The target is a TOBE domain-containing protein from Candidatus Competibacteraceae: MRISTRNQFKGQATVLRIGPVNADVSVDIGGGDQIDALVTTKSLESLGIRDGVEVYALVKASSVMIMSGSAPLKLSARNQLRGSVIHCKKGVINGEVTIQLPGGGTVTAIVTNESFDGLELKEGVEAIAVFKSTSVMLGVES

The starting design is a 71-residue minibinder: GIALAQAAAYLEQLIATDSADEQKRLGEEFRRFYRGYSEREREETRAYFREQLRALGYSDKDIDYAISPLN

Backbone model:
Amino acid sequence: MRISTRNQFKGQATVLRIGPVNADVSVDIGGGDQIDALVTTKSLESLGIRDGVEVYALVKASSVMIMSGSAPLKLSARNQLRGSVIHCKKGVINGEVTIQLPGGGTVTAIVTNESFDGLELKEGVEAIAVFKSTSVMLGVES
Amino acid sequence: GIALAQAAAYLEQLIATDSADEQKRLGEEFRRFYRGYSEREREETRAYFREQLRALGYSDKDIDYAISPLN
């Protein structure tokens, strides 16, 4: 086990913009989906990330929100990945939700049990995983 | 006391885990300690959980659900 983050996506990077402090990177995760990351320009350089480089996008399950797929809001969050619930279970204080994406990957979120009930989450329900580009960490193999 | 230290450790682990099954396992482990507590310790533990979970923004419904297995 190299890192404990529940959400790990492998894909090719595209550098969308390089600013004086921060850079915008898009990671192609297949199935028509991308993950946008806002990272420091220094980290972009030190990791050697440029167009076509294979990267890992890492997102903590606690940083992922779940939104209804049938009545969604319009949100400023850059990452909104639509899929189907394939696993969901209430715990002691929090519910665990996993959705399957068109490209075959999955996203796991941790939500309060009340939110779990209020969103009427169950297997087969359409849902949207929502997270900020600042919540994405990028990594490389080499 | 020892009871409060165990309760605090359990709560930290619950907050940190991303697994519903792990949350339940932790709860079962904690209840084994809890069954040995005095009535005063049990009351103190339930009050501690309620206060801490409320401070973290959990609803009374969520809190009641979480502590209902603790007699």

The site centres on a target loop, Gly91, Val92 and Ile93, which offers hydrophobic side chains and backbone for hydrogen bonding. Around it lie the target's Lys89, Lys90, Asn94 and Glu96 in strands, and Asn113 and Glu114 in a helix.

All structures and binding effects described here come from computation rather than measurement. Each variant makes replacements in the binder that is the running best, initially the starting design.

## Variant 1

Problem: Binder Asp21 forms a salt bridge with target Lys89, and binder Asp62 hydrogen-bonds to target Glu114's backbone. Characterise the effect of Asp21Ser with Asp62Glu on predicted binding.

Solution: Strongly unfavourable: predicted binding suffers greatly. No reliable bound arrangement emerges. Losing the salt bridge or lengthening an acid beside the target's Glu114 could each be responsible.

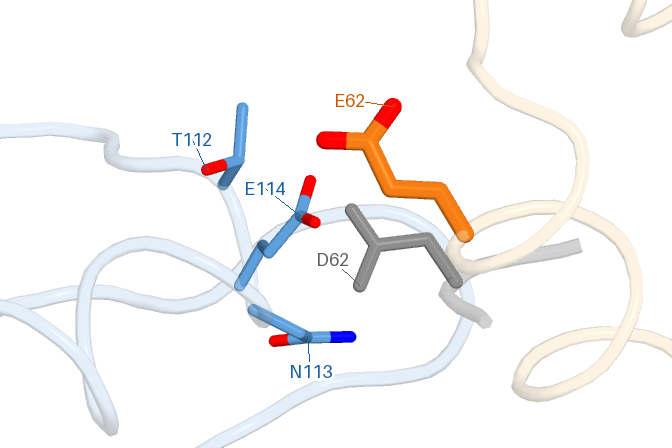
Asp62Glu, with the old side chain gray, the new one orange, and target Thr112, Asn113 and Glu114 blue. Only one of the repeated predictions is pictured each time, with dashes for its possible hydrogen bonds; the text counts only contacts that most of the models share.

## Variant 2

Problem: Leu14, in the binder's first helix, rests against target Val92 and Ile93. What does Leu14Ile do to predicted affinity?

Solution: It lowers predicted affinity sharply. The binder cannot be placed with confidence. Hydrophobicity is preserved, so side-chain shape may matter, but no contacts show how.

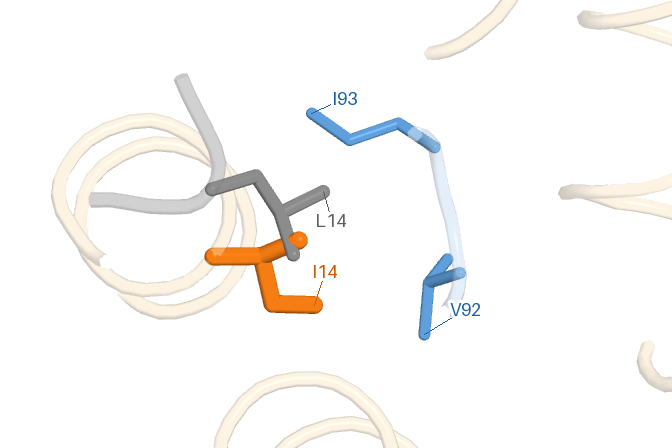
Leu14Ile beside target Val92 and Ile93.

## Variant 3

Problem: In the binder's second helix, Gln23 hydrogen-bonds to the backbone of target Val92, Ile93 and Asn94, while binder Lys24 lies near the similarly charged target Lys89. True or false: with Gln23Val and Lys24Gln, predicted binding falls below the running best.

Solution: True, it is predicted to bind far less well. Its position becomes uncertain. Valine cannot make glutamine's side-chain hydrogen bonds, a plausible cause, though neither replacement is isolated.

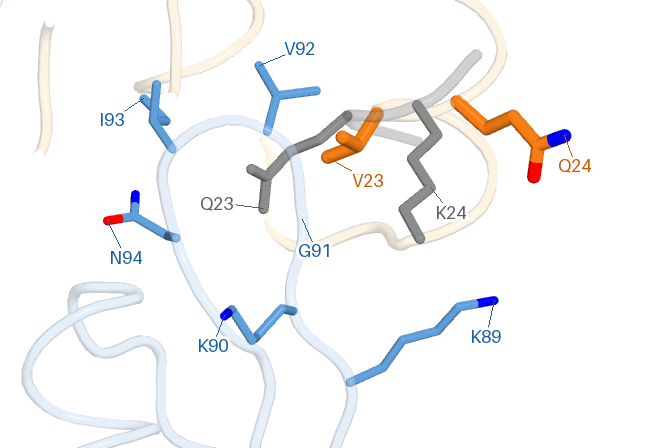
Gln23Val and Lys24Gln, overlaid on the earlier pose, with target Lys89 through Asn94.

## Variant 4

Problem: Tyr10, in the binder's first helix, only grazes target Val92. Characterise the effect of Tyr10Ala on modelled binding.

Solution: Unfavourable: modelled binding suffers. Alanine makes no lasting target contact, although binder Asp62 gains one with target Asn113. The contacts explain little; perhaps the ring supports the binder's own fold.

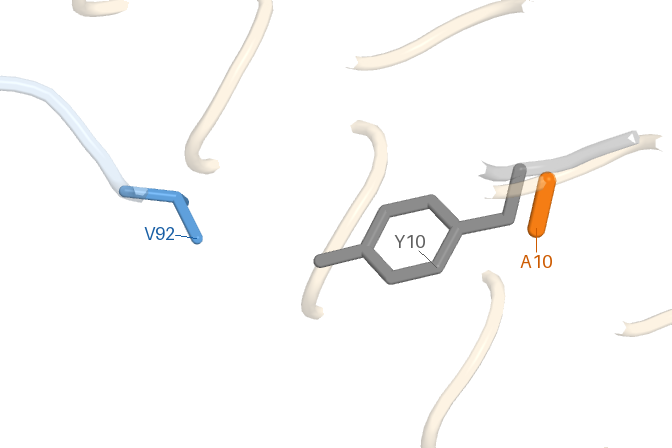
Tyr10Ala near target Val92.

## Variant 5

Problem: Gly27, in the binder's second helix, has no persistent target contact. Binder loop residue Tyr58 touches target Ile93 and Thr112, and both touches and hydrogen-bonds to target Asn94. What do Gly27Leu and Tyr58Ile do to predicted affinity?

Solution: They raise predicted affinity, and this variant becomes the running best. Leu27 settles against target Val92, while Ile58 just brushes target Ile93. Binder Gln23 and Asp62 gain hydrogen bonds to target Asn94 and the Asn113 backbone, respectively, while binder Asp18 loses contact with target Arg6. Leucine may bury hydrophobic surface and steady the helix better than glycine, but the credit belongs to the pair.

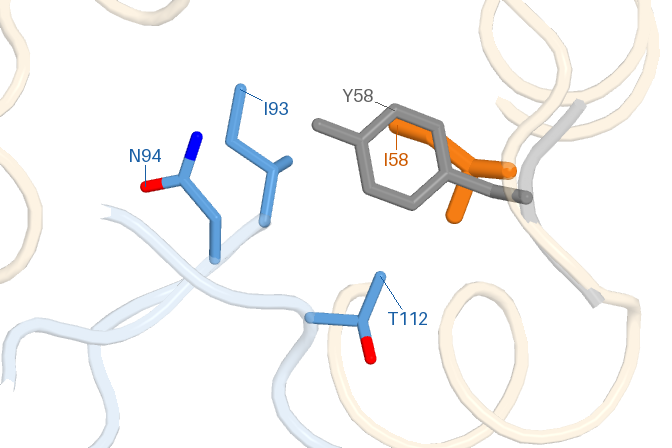
Tyr58Ile with target Ile93, Asn94 and Thr112.

## Variant 6

Problem: Leu53, in the binder's third helix, leans on target Ile93, which binder Ile58 touches lightly. True or false: Leu53Val with Ile58Pro weakens predicted binding.

Solution: True, predicted binding is much weaker. No dependable complex emerges. Valine may fall short of the target's Ile93, or proline may distort the binder's loop.

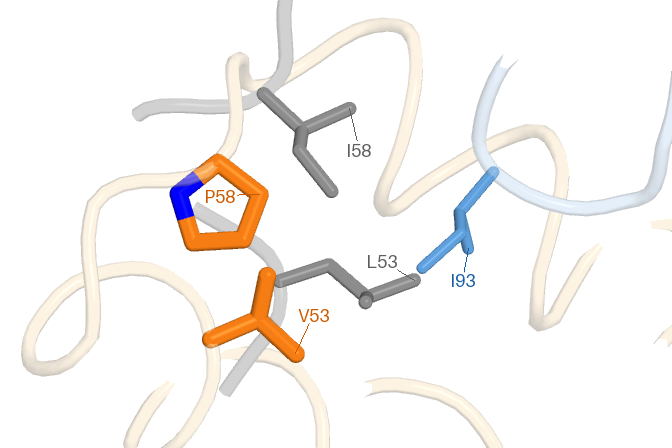
Leu53Val and Ile58Pro around target Ile93.

## Variant 7

Problem: Ile15, in the binder's first helix, makes marginal contact with target Ile93. Characterise the effect of Ile15Thr on computed binding.

Solution: Neutral: computed binding is essentially unaltered, so Ile15 stays. Threonine sits more closely against target Ile93, but its greater polarity may offset that contact.

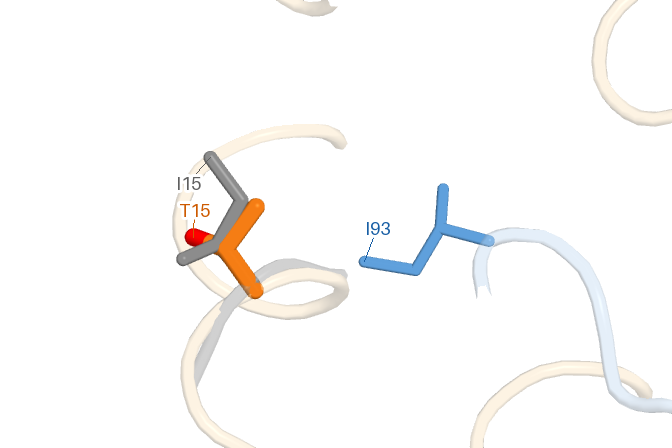
Ile15Thr beside target Ile93.

## Variant 8

Problem: Binder loop residue Pro69 makes no consistent target contact. What does Pro69Leu do to predicted affinity?

Solution: Nothing meaningful; predicted affinity holds steady, and Pro69 stays. Leucine reaches target Val92, but binder Tyr65 loses contact with target Asn113, so gain and loss may cancel.

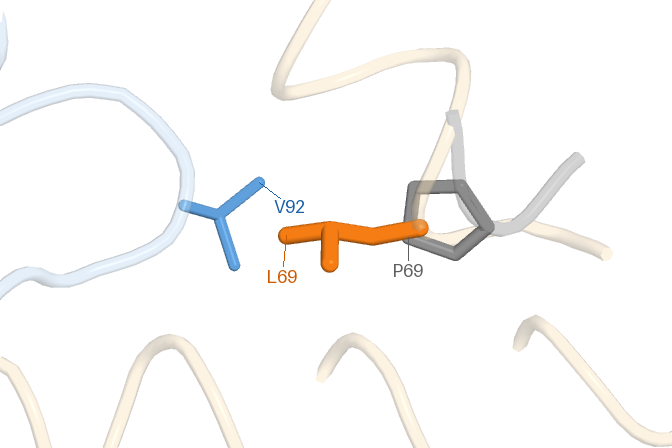
Pro69Leu near target Val92.

## Variant 9

Problem: Phe30, in the binder's second helix, does not steadily engage the target. True or false: with Phe30Tyr, the binder is expected to bind less well than the running best.

Solution: False; it is expected to bind about as well, and Phe30 stays. Tyrosine also finds no regular target partner, which probably explains why its hydroxyl matters little.

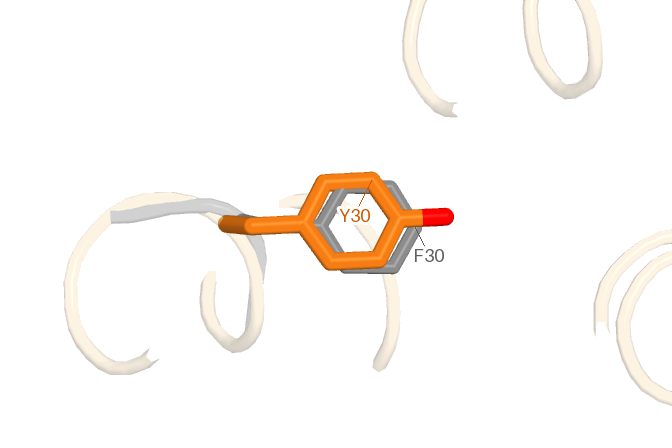
Phe30Tyr, with no target residue near enough to draw.

## Variant 10

Problem: Asp21, in the binder's second helix, pairs with the charge of target Lys89. Tyr65, in its fourth, lies against target Lys90 and Asn113. Characterise the effect of Asp21Ser with Tyr65His on predicted binding.

Solution: Unfavourable: predicted binding suffers. Serine hydrogen-bonds to target Lys89 and histidine to the backbone of target Gly91, which binder Lys24 no longer touches. These bonds apparently fail to repay the lost salt bridge and packing, though each replacement's share is unknown.

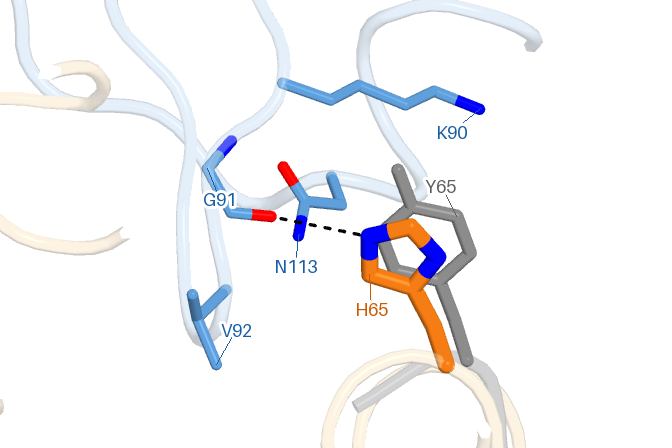
Tyr65His with target Lys90, Gly91, Val92 and Asn113.

## Variant 11

Problem: Binder Ile15 only skims target Ile93. What does Ile15Arg do to modelled affinity?

Solution: Nothing meaningful; modelled affinity holds steady, and Ile15 stays. Arginine keeps the faint contact, while binder Lys24 loses a hydrogen bond to target Lys90's backbone. Tolerance of both threonine and arginine suggests a peripheral position.

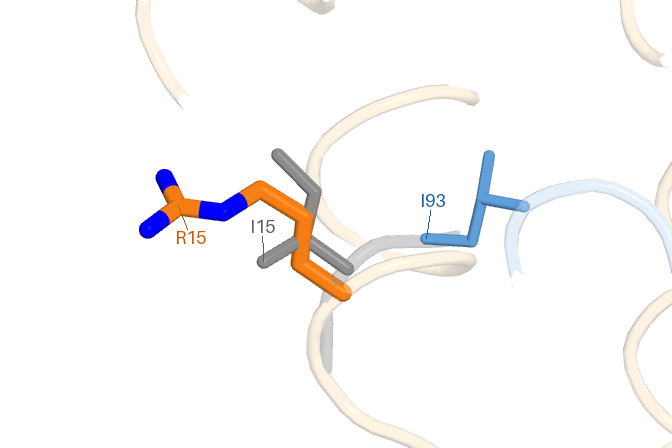
Ile15Arg beside target Ile93.

## Variant 12

Problem: Binder Gln23 hydrogen-bonds to target Asn94 and the backbone of target Val92 and Ile93. Binder Lys24 touches target Lys89 and Gly91 and hydrogen-bonds to target Lys90's backbone. True or false: Gln23Phe with Lys24Glu weakens predicted binding.

Solution: True, predicted binding is far weaker. The binder has no trustworthy placement. Glutamate might complement the target's Lys89, but any benefit may be overwhelmed by putting a bulky ring in place of glutamine's hydrogen-bonding amide.

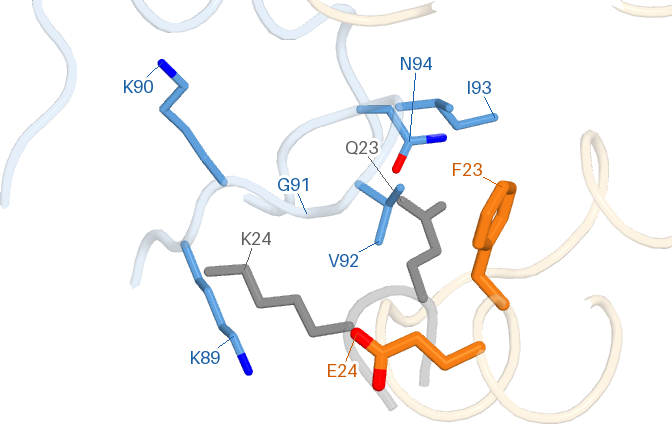
Gln23Phe and Lys24Glu along target Lys89 through Asn94.

## Variant 13

Problem: Binder Leu27 covers target Val92. Asp62, in the binder's fourth helix, hydrogen-bonds to the backbone of target Asn113 and Glu114, despite sharing the latter's charge. Characterise the effect of Leu27Glu with Asp62Val on computed binding.

Solution: Strongly unfavourable: computed binding suffers badly. The complex is too uncertain to assign contacts. A charge against hydrophobic surface and the loss of hydrogen bonds to backbone are both plausible causes.

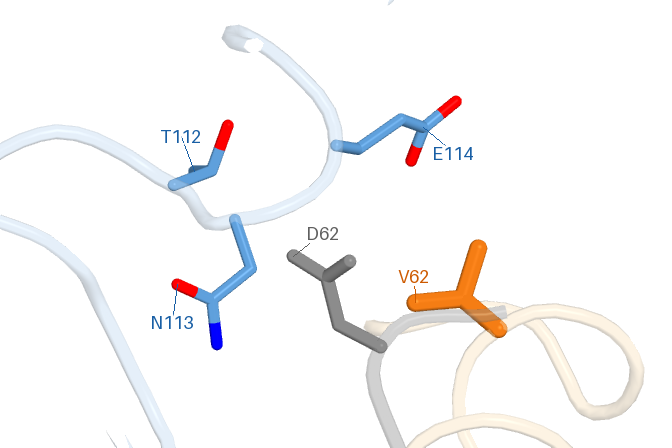
Asp62Val, overlaid on the earlier pose, with target Thr112, Asn113 and Glu114.

## Variant 14

Problem: Binder Tyr10 grazes target Val92, while binder Gln23 hydrogen-bonds along target Val92, Ile93 and Asn94. What do Tyr10Met and Gln23Ile do to predicted affinity?

Solution: They lower predicted affinity greatly. No convincing pose results. Like valine and phenylalanine, isoleucine lacks glutamine's amide, suggesting a shared cause, although removing Tyr10 may also contribute.

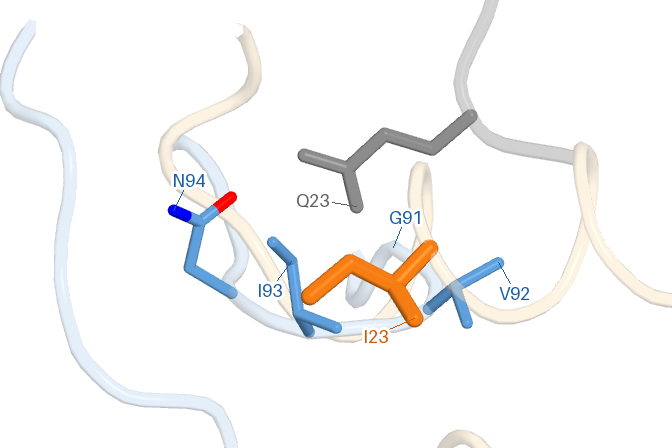
Gln23Ile, overlaid on the earlier pose, with target Gly91 through Asn94.

## Variant 15

Problem: Binder Lys24 hydrogen-bonds to target Lys90's backbone and touches target Gly91 and the positively charged Lys89. True or false: with Lys24Asn, predicted binding falls below the running best.

Solution: False; it is predicted to bind better, and becomes the running best. Asparagine keeps the hydrogen bond while giving up the other contacts, and binder Asp18 gains a backbone hydrogen bond to target Asn94. The likely advantage is that a neutral amide preserves the polar link without repelling the target's Lys89.

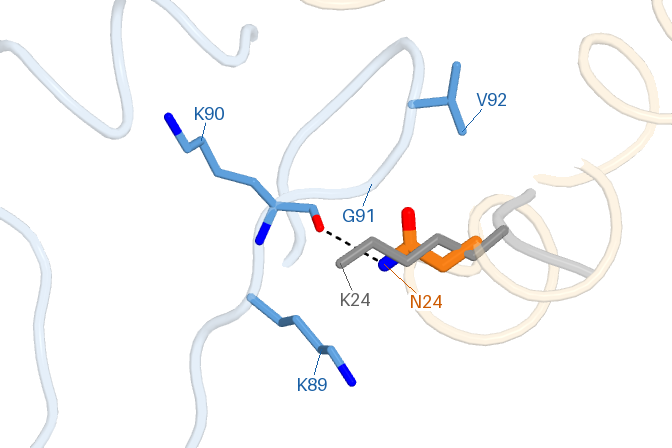
Lys24Asn beside target Lys89 through Val92.

## Variant 16

Problem: Binder Asn24 hydrogen-bonds to target Lys90's backbone, and binder Ile58 now rests on target Ile93. Characterise the effect of Asn24Met with Ile58Ala on modelled binding.

Solution: Strongly unfavourable: modelled binding suffers severely. Methionine touches target Gly91 but lacks the hydrogen bond. Neither Ala58 nor binder Leu53 holds target Ile93, and binder Asp18 and Asp62 lose their hydrogen bonds to target Asn94 and Asn113, respectively. Together, the replacements appear to loosen several parts of the interface.

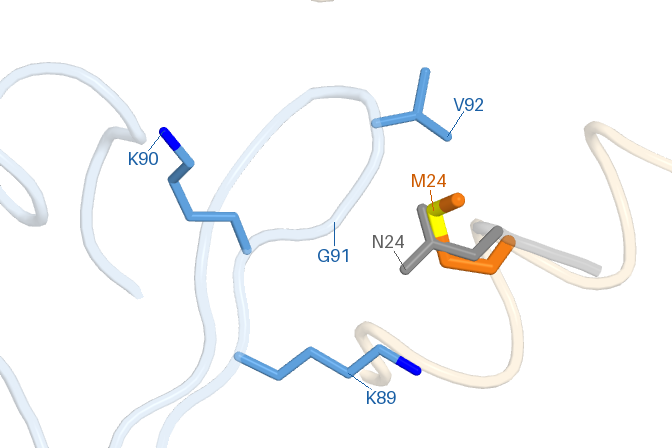
Asn24Met beside target Lys89 through Val92.

## Variant 17

Problem: Binder Leu14 still lies against target Val92 and Ile93. What does Leu14Val do to predicted affinity?

Solution: Nothing meaningful; predicted affinity holds steady, and Leu14 stays. Valine keeps both contacts, and binder Asn24 gains one with target Gly91. Valine and isoleucine both branch next to the backbone, so branching alone cannot explain the Leu14Ile result.

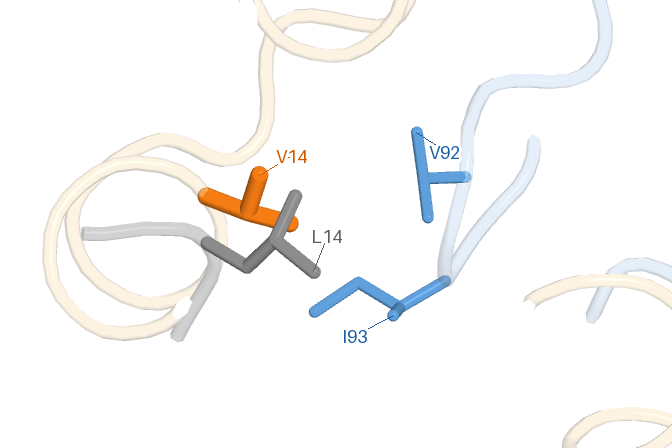
Leu14Val beside target Val92 and Ile93.

## The resulting design

The overall best is variant 15, which carries Lys24Asn, Gly27Leu and Tyr58Ile and is predicted to bind far better than the starting design, with a confidently modelled interface: GIALAQAAAYLEQLIATDSADEQNRLLEEFRRFYRGYSEREREETRAYFREQLRALGISDKDIDYAISPLN

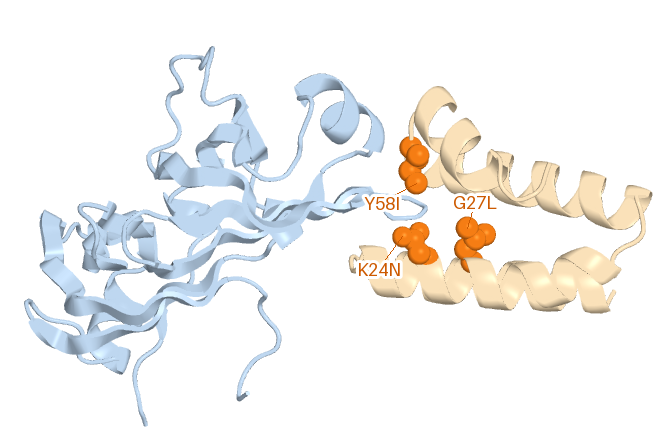
The final complex, with the target pale blue, the binder pale orange, and side chains that differ from the start as orange spheres.

The predictions favour a binder that surrounds target Val92 and Ile93 with hydrophobic side chains, here binder Leu14, Leu27, Leu53, Ile58 and Ala66. Binder position 14 accepts leucine or valine but not isoleucine, and position 10 prefers tyrosine to alanine.

They also favour polar groups that meet the target's backbone: glutamine at binder position 23 for target Val92 and Ile93, neutral asparagine at 24 for target Lys90, and aspartate at 62 for target Asn113 and Glu114. Binder Asp21 supplies a negative charge for target Lys89, and binder Tyr65 a broad ring for target Lys90 and Asn113. Of these, only Asn24 is supported by a single replacement; the others are inferred from contacts and paired changes.

Binder positions 15, 30 and 69 tolerate the replacements tried, without predicted gain. The predictions argue against putting positive charge beside target Lys89, trading the backbone-binding side chains for hydrophobic ones, and shrinking binder positions 53 and 58 or charging position 27, with the last two cautions resting on paired replacements.